# Single swaps in a minibinder against a GAF domain-containing protein

The target was a GAF domain-containing protein from Alphaproteobacteria.

Target sequence: MPETAQHGQNLNARVSEVLAKKGVTPADILGLVADRLRENVGVKLVTVTQRDITDGSFLRLYSSMPDAYAAAGRKPPNDTPWSEHVIEQQQTFVANDYQGLAAVMFDHELILSLGCESIVNVPIVVKGAVIGTLNCLSGPGHFDGQAVEACEGMRHLVALALLLYEVAR

Starting binder sequence: SNEETYELLRSIFKQFIEKVKGNKKLTEPAEAALENFEDDYEEAEDDDDDEDDDEEELDRVIARGIDILSELLSLYKRQQQ

Predicted structure:
Amino acid sequence: MPETAQHGQNLNARVSEVLAKKGVTPADILGLVADRLRENVGVKLVTVTQRDITDGSFLRLYSSMPDAYAAAGRKPPNDTPWSEHVIEQQQTFVANDYQGLAAVMFDHELILSLGCESIVNVPIVVKGAVIGTLNCLSGPGHFDGQAVEACEGMRHLVALALLLYEVAR
Amino acid sequence: SNEETYELLRSIFKQFIEKVKGNKKLTEPAEAALENFEDDYEEAEDDDDDEDDDEEELDRVIARGIDILSELLSLYKRQQQ
């Protein structure tokens, strides 16, 4: 069988392994999301931000490159055009060049060194509030309409991971 | 996929129900929510007119199930305090 077809079967087997566990964790779900986005969309870096709806603070809960772009501790909320768009208006943000990415990511030089010059931030909305974001990064010009839709298609799985995290906090 | 998310959400509902076994204030609404979610999803799956309309309907059913699970988890957290 082609390597791609064999790999697709391995992803299905991994989903079955997760469903068979007595206790599914946030990392179990987010690993599936990251693998799917890498393989089906070409996303180079997946991160997930958890947002506390009581005070607006946030942290990087997950990174698909934990050594090069690690999970990070909790930070206070900010009030920027990006947060108005993604958090307040609950709209997906897309930047397909480095200038647009650099305008919203303070660590854009590190991100560039990882080969990423485009970004999608998908707000994860549960009960009308943004409880986190799914962040997908890749090379220049990567996120056309289909790629953005594929990223947005992961929003429910990410919501489940964020809810499981909330239970354990 | 919607089917993948459906199965994970079902699994989490069942794990929650087992975790709170013996607490009728949580198990009864959780069991009712799971049954309603399963029924809603199966009904939406059976609607065969337009694949795009079906996908949107399944998406909304899943989103509603997630909202209900979130509420159950919030009730559980309040009892743990």

All structures and binding effects described here were computed, and none was measured.

## 1. Glu4 to Gln

The swap of Glu4 to Gln, in the binder's first helix, was examined. Predicted binding was essentially unaffected, and the starting design was retained. Glu4 had rested against target Val15 and formed a salt bridge with target Arg36. Gln kept the Val15 contact and made a hydrogen bond to Arg36, which suggested that a negative charge was not required here.

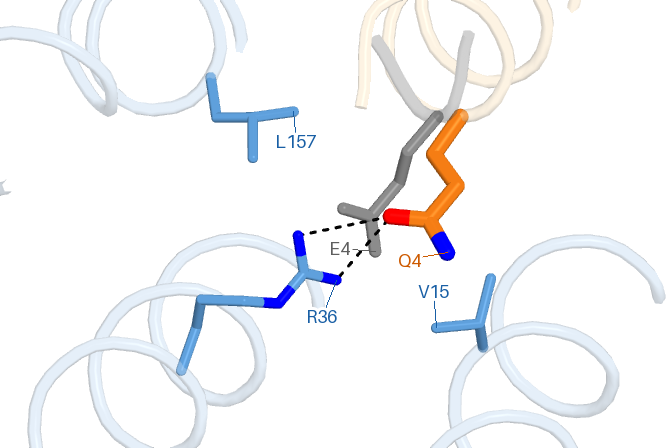
Binder Glu4 to Gln beside target Val15, Arg36 and Leu157, with the old side chain in gray, the new one in orange and target residues in blue. Each close-up shows one of several predicted models, with close polar atoms joined by dashes; the description keeps to bonds found in a majority of the models.

## 2. Thr5 to Ala

When Thr5 to Ala was introduced into the binder's first helix, predicted binding improved, and this mutant became the best design so far. Thr5 had lain against target Leu157, whereas Ala only grazed target His156, Leu157 and Leu160. Elsewhere, binder Lys77 lost a hydrogen bond to the backbone of target Glu166. The contacts alone did not explain the gain. Ala may have fitted this largely nonpolar patch more easily than the branched, polar Thr, and it generally favors a helix more.

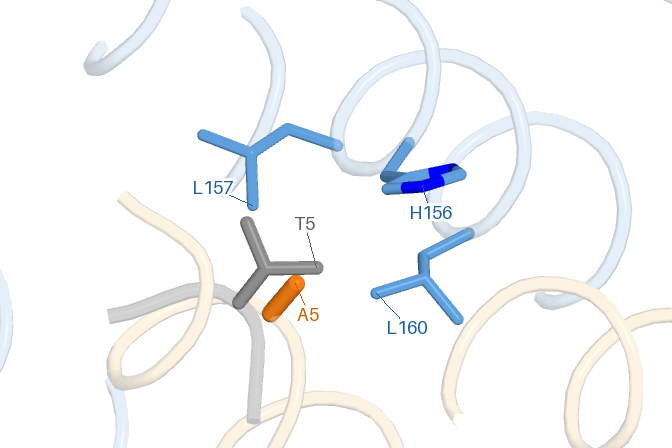
Binder Thr5 to Ala, with target His156, Leu157 and Leu160.

## 3. Glu4 to Pro

Tested in the Ala5 binder, Glu4 to Pro was predicted to come out level with the best design so far and was not kept. Pro met target Leu11 in place of Val15 and Arg36, and binder Glu7 lost its contact with target Leu19. Proline usually disrupts helices, but it was probably tolerated here because it sat near the start of one.

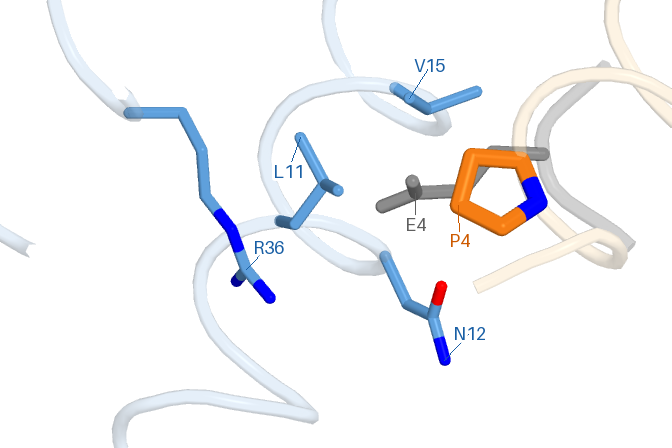
Binder Glu4 to Pro, with target Leu11, Asn12, Val15 and Arg36.

## 4. Glu71 to Gln

This mutant carried Glu71 to Gln in the binder's third helix. Computed binding was about the same, and the swap was set aside. The salt bridge from Glu71 to target Lys127 gave way to simple contact with that lysine. An exposed ion pair competes with water, which may be why its removal mattered little.

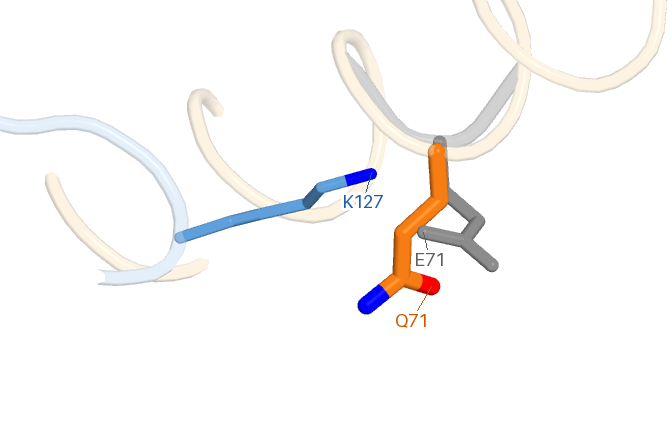
Binder Glu71 to Gln, next to target Lys127.

## 5. Ser70 to Phe

When Ser70 to Phe was made in the binder's third helix, modelled binding improved. The mutant, carrying both Ala5 and Phe70, became the best design so far.

Ser70 had touched only target Lys127. The Phe ring kept that contact and also reached target Ile53, Val126, Ile131 and Leu163. Covering these nonpolar side chains, which a small polar residue could hardly do, was the likely source of the gain. Binder Lys19 also acquired a hydrogen bond to the backbone of target Arg169, and binder Glu71 settled against target Lys127.

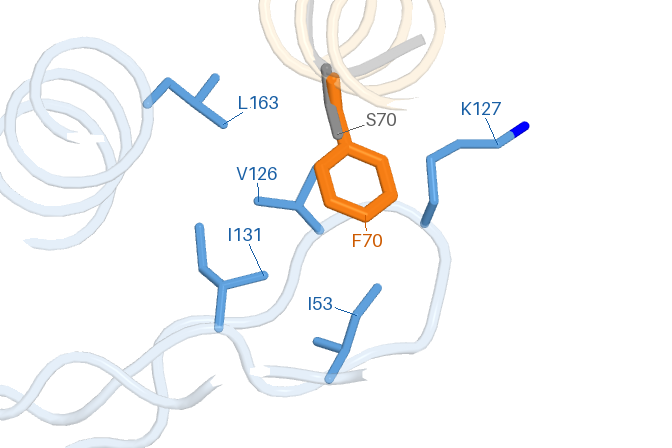
Binder Ser70 to Phe, among target Ile53, Val126, Lys127, Ile131 and Leu163.

## 6. Ser1 to Asp

Ser1 to Asp, at the binder's N-terminus, was predicted to finish even with the best design so far, so Ser stayed. Ser1 had only brushed target Arg36, whereas Asp formed a salt bridge with it, and binder Glu4 gained contact with target Leu157. A charge pair at a presumably mobile chain end appeared to add little.

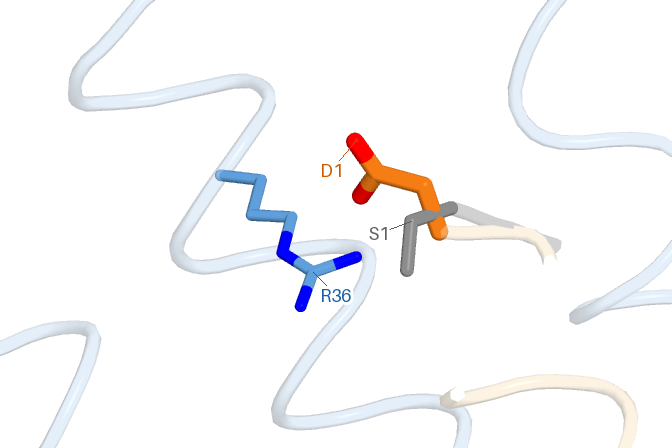
Binder Ser1 to Asp, near target Arg36.

## 7. Glu4 to Ala

Glu4 to Ala was examined in the binder's first helix. It left predicted binding much as it was and was not adopted. Ala gave up the salt bridge to target Arg36, but touched target Leu11 as well as Val15, and its backbone hydrogen-bonded to target Asn12. Binder Ser1 also bonded to Asn12 and binder Leu8 reached Val15, while binder Gln15 lost its bond to the backbone of target Val24. These gains and losses may have offset one another.

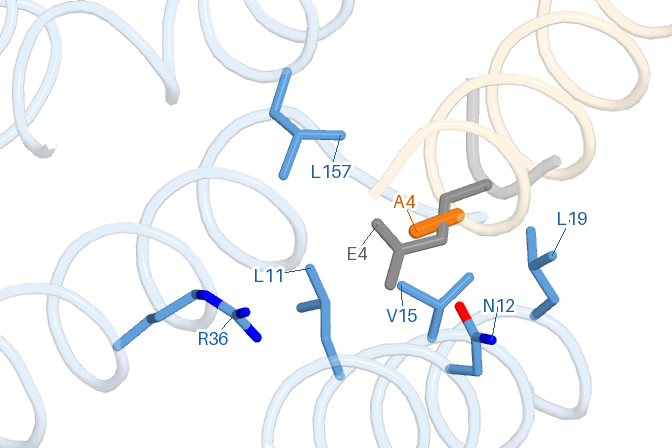
Binder Glu4 to Ala, with target Leu11, Asn12, Val15, Leu19, Arg36 and Leu157.

## 8. Glu4 to Val

When Glu4 to Val was introduced into the best design so far, computed binding held steady, and Glu was retained. Val made only glancing contact with target Val15, Leu19 and Leu157 and could not pair with target Arg36. Together with the Gln, Pro and Ala mutants, this implied that the interface depended little on the side chain at binder position 4.

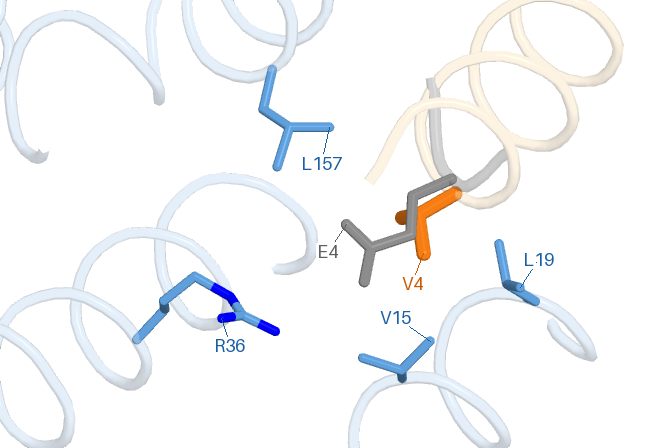
Binder Glu4 to Val, with target Val15, Leu19, Arg36 and Leu157.

## 9. Glu7 to Ala

Glu7 to Ala, in the binder's first helix, came out level with the best design so far in the predictions and was not carried forward. Glu7 had scarcely reached target Leu19, while Ala sat against it. A methyl group suits a leucine neighbor, but the surface it covered was probably too small to matter.

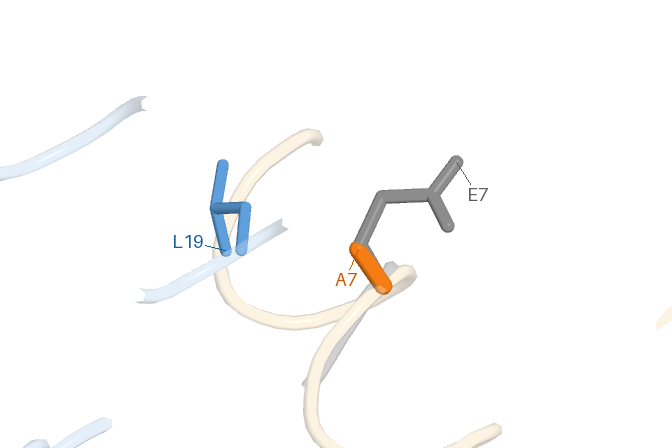
Binder Glu7 to Ala, beside target Leu19.

## 10. Asp50 to Pro

Here Asp50 to Pro was examined in an acidic loop of the binder. Modelled binding was unaffected, and the swap was dropped. Neither residue made lasting contact with the target, so any stiffening of the loop by proline apparently had little bearing on the interface.

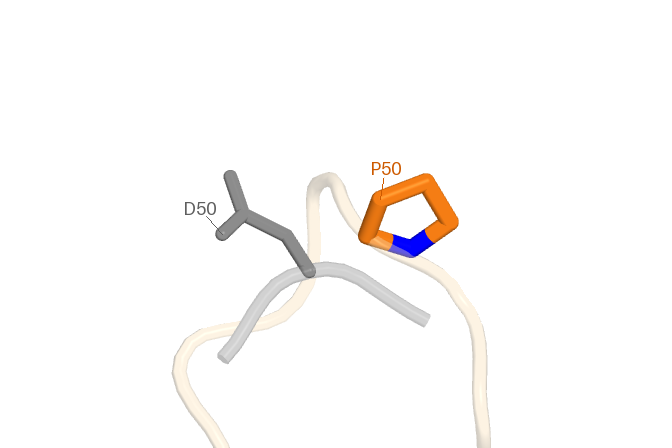
Binder Asp50 to Pro, with no target residue near enough to be shown.

## 11. Gln15 to Ile

With Gln15 to Ile in the binder's first helix, predicted binding held steady, and Gln remained. Gln15 had donated a hydrogen bond to the backbone of target Val24. The Ile side chain could not do so and only skimmed target Val24, Leu164 and Val167. Either the bond was worth little or these light nonpolar contacts made up for it.

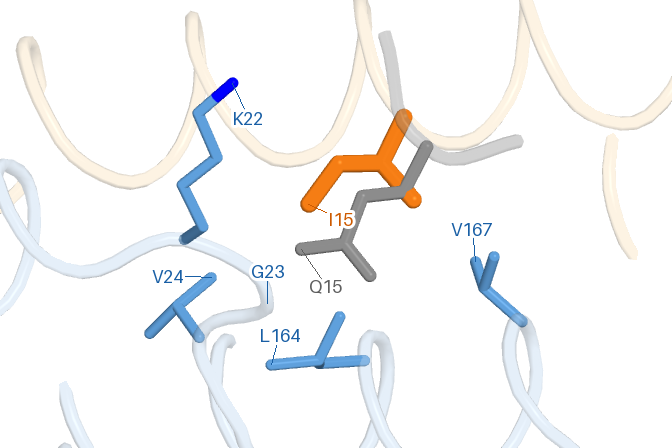
Binder Gln15 to Ile, with target Lys22, Gly23, Val24, Leu164 and Val167.

## 12. Phe70 to Tyr

Binder Phe70 to Tyr was predicted to match the best design so far, and Phe was kept. Tyr preserved the contacts with target Val126, Lys127, Ile131 and Leu163 but not with Ile53. Binder Lys77 regained its hydrogen bond to the backbone of target Glu166. The shared aromatic ring seemed to be the useful feature, with no net benefit from the hydroxyl.

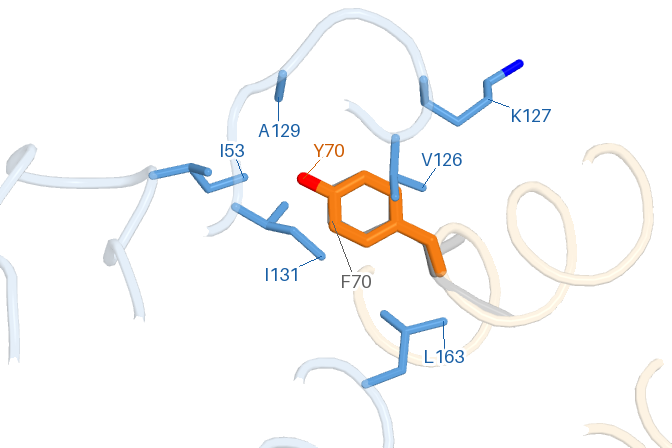
Binder Phe70 to Tyr, among target Ile53, Val126, Lys127, Ala129, Ile131 and Leu163.

## 13. Glu71 to Asp

This mutant carried Glu71 to Asp in the binder's third helix. Computed binding was essentially unchanged, and the swap was not retained. The shorter acid still lay against target Lys127 and formed the salt bridge, although binder Phe70 lost contact with target Ile131. As with Gln earlier, position 71 appeared to accept a modest change.

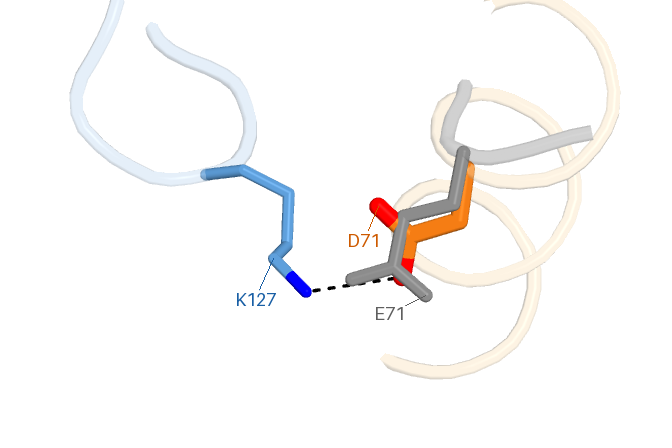
Binder Glu71 to Asp, next to target Lys127.

## 14. Gln15 to Leu

When Gln15 to Leu was introduced into the best design so far, modelled binding stayed level, so Gln was kept. Leu lost the hydrogen bond to the backbone of target Val24 and lightly touched target Leu164 and Val167, while binder Leu8 gained contact with target Leu160. Like Ile, Leu probably sat too loosely against the target to profit from being hydrophobic.

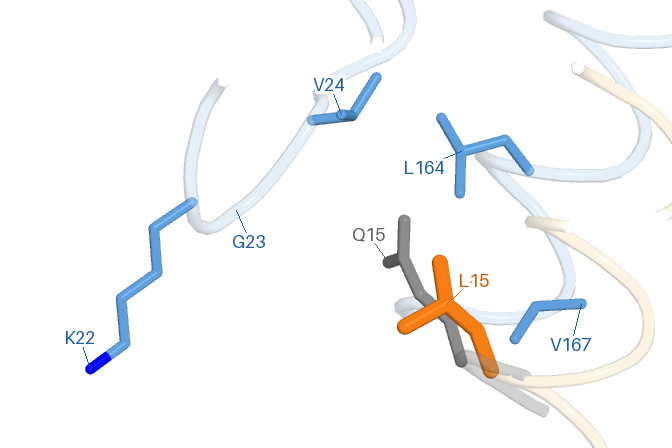
Binder Gln15 to Leu, with target Lys22, Gly23, Val24, Leu164 and Val167.

## 15. Lys77 to Glu

Lys77 to Glu, late in the binder's third helix, was predicted to be on a par with the best design so far and was set aside. Lys77 had lain against target Glu166 in a salt bridge, but was also near the positive target Arg169. Reversing the charge removed both interactions and placed an acid near Glu166. Trading one repulsion for another at a probably water-exposed site may explain the lack of effect.

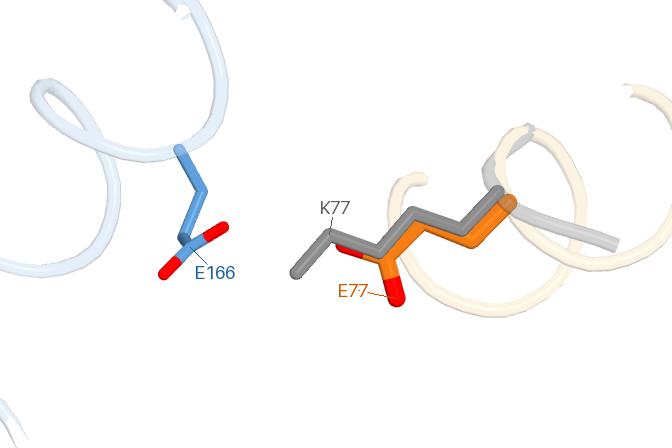
Binder Lys77 to Glu, near target Glu166.

## 16. Leu73 to Ile

Leu73 to Ile was examined in the binder's third helix. Predicted binding was unaffected, and Leu stayed. Both isomers rested against target Leu163, Glu166 and Val167, suggesting that either shape suited this surface. Binder Lys77 exchanged its salt bridge with Glu166 for a hydrogen bond to that residue's backbone, and binder Lys19 lost its bond to the backbone of target Arg169.

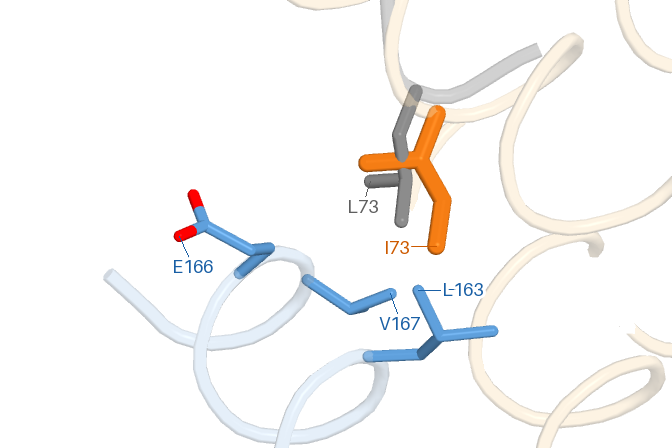
Binder Leu73 to Ile, with target Leu163, Glu166 and Val167.

## 17. Ala5 to Phe

When Ala5 to Phe was introduced into the best design so far, predicted binding declined, and Ala was retained. Ala5 had only grazed target Leu157 and Leu160, whereas Phe lay against target His156 and Leu157. Binder Glu4 and Leu8 gained contacts with Leu157 and Leu160, respectively. In the third helix, however, binder Asp59 lost its salt bridge to target Arg155, and binder Ile62 lost contact with His156. The ring may have crowded that helix away from the target, consistent with Ala also having outperformed the larger Thr.

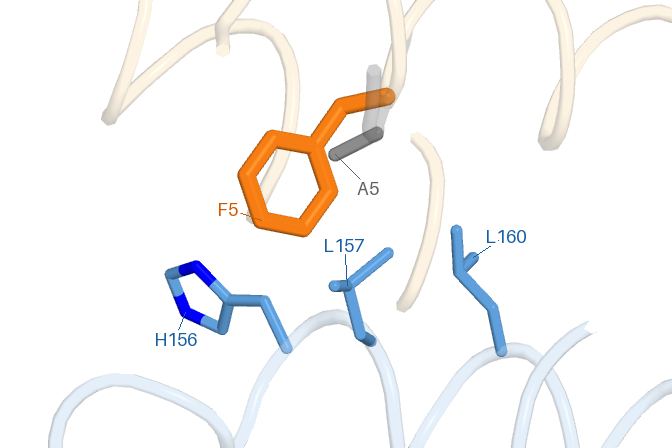
Binder Ala5 to Phe, with target His156, Leu157 and Leu160.

## The final design and what the predictions favored

The best design overall combined Thr5 to Ala with Ser70 to Phe. Its predicted binding was far better than that of the starting design, and its interface was modelled with confidence.

Final binder sequence: SNEEAYELLRSIFKQFIEKVKGNKKLTEPAEAALENFEDDYEEAEDDDDDEDDDEEELDRVIARGIDILFELLSLYKRQQQ

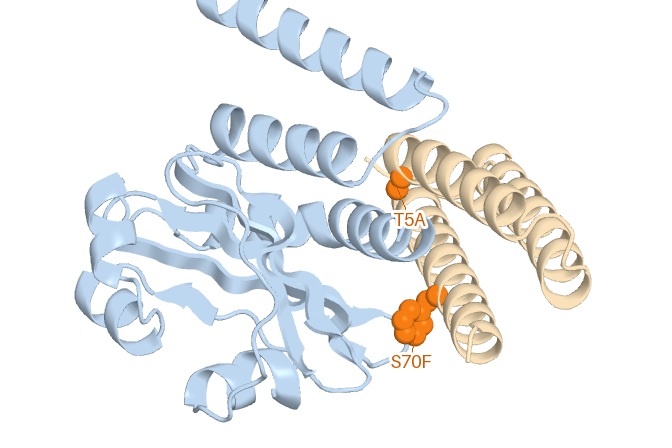
The whole final complex, with the target in pale blue, the binder in pale orange and the changed side chains, Ala5 and Phe70, as orange spheres.

The predictions favored a binder presenting a hydrophobic face across its first and third helices. In the first, binder Leu8 met target Leu19 and Ile29, while binder Leu9, Ile12 and Phe16 lined target Leu160, Leu164 and Val167. In the third, binder Ile62, Ile66, Leu69 and Leu73 followed the target helix from His156 to Val167. Of these positions only 73 was varied, so the roles of the rest were inferred from the modelled structure, as was that of the salt bridge from binder Asp59 to target Arg155.

The clearest predicted preferences were for a small side chain, Ala, at binder position 5 and an aromatic one, Phe or Tyr, at position 70, facing target Val126, Ile131 and Leu163. Binder positions 1, 4, 7, 15, 50, 71 and 77 tolerated the swaps tried, and adding or removing their salt bridges made little computed difference. The predictions thus favored covering the nonpolar patch beside position 70, and avoiding both a small polar residue there and bulk at position 5.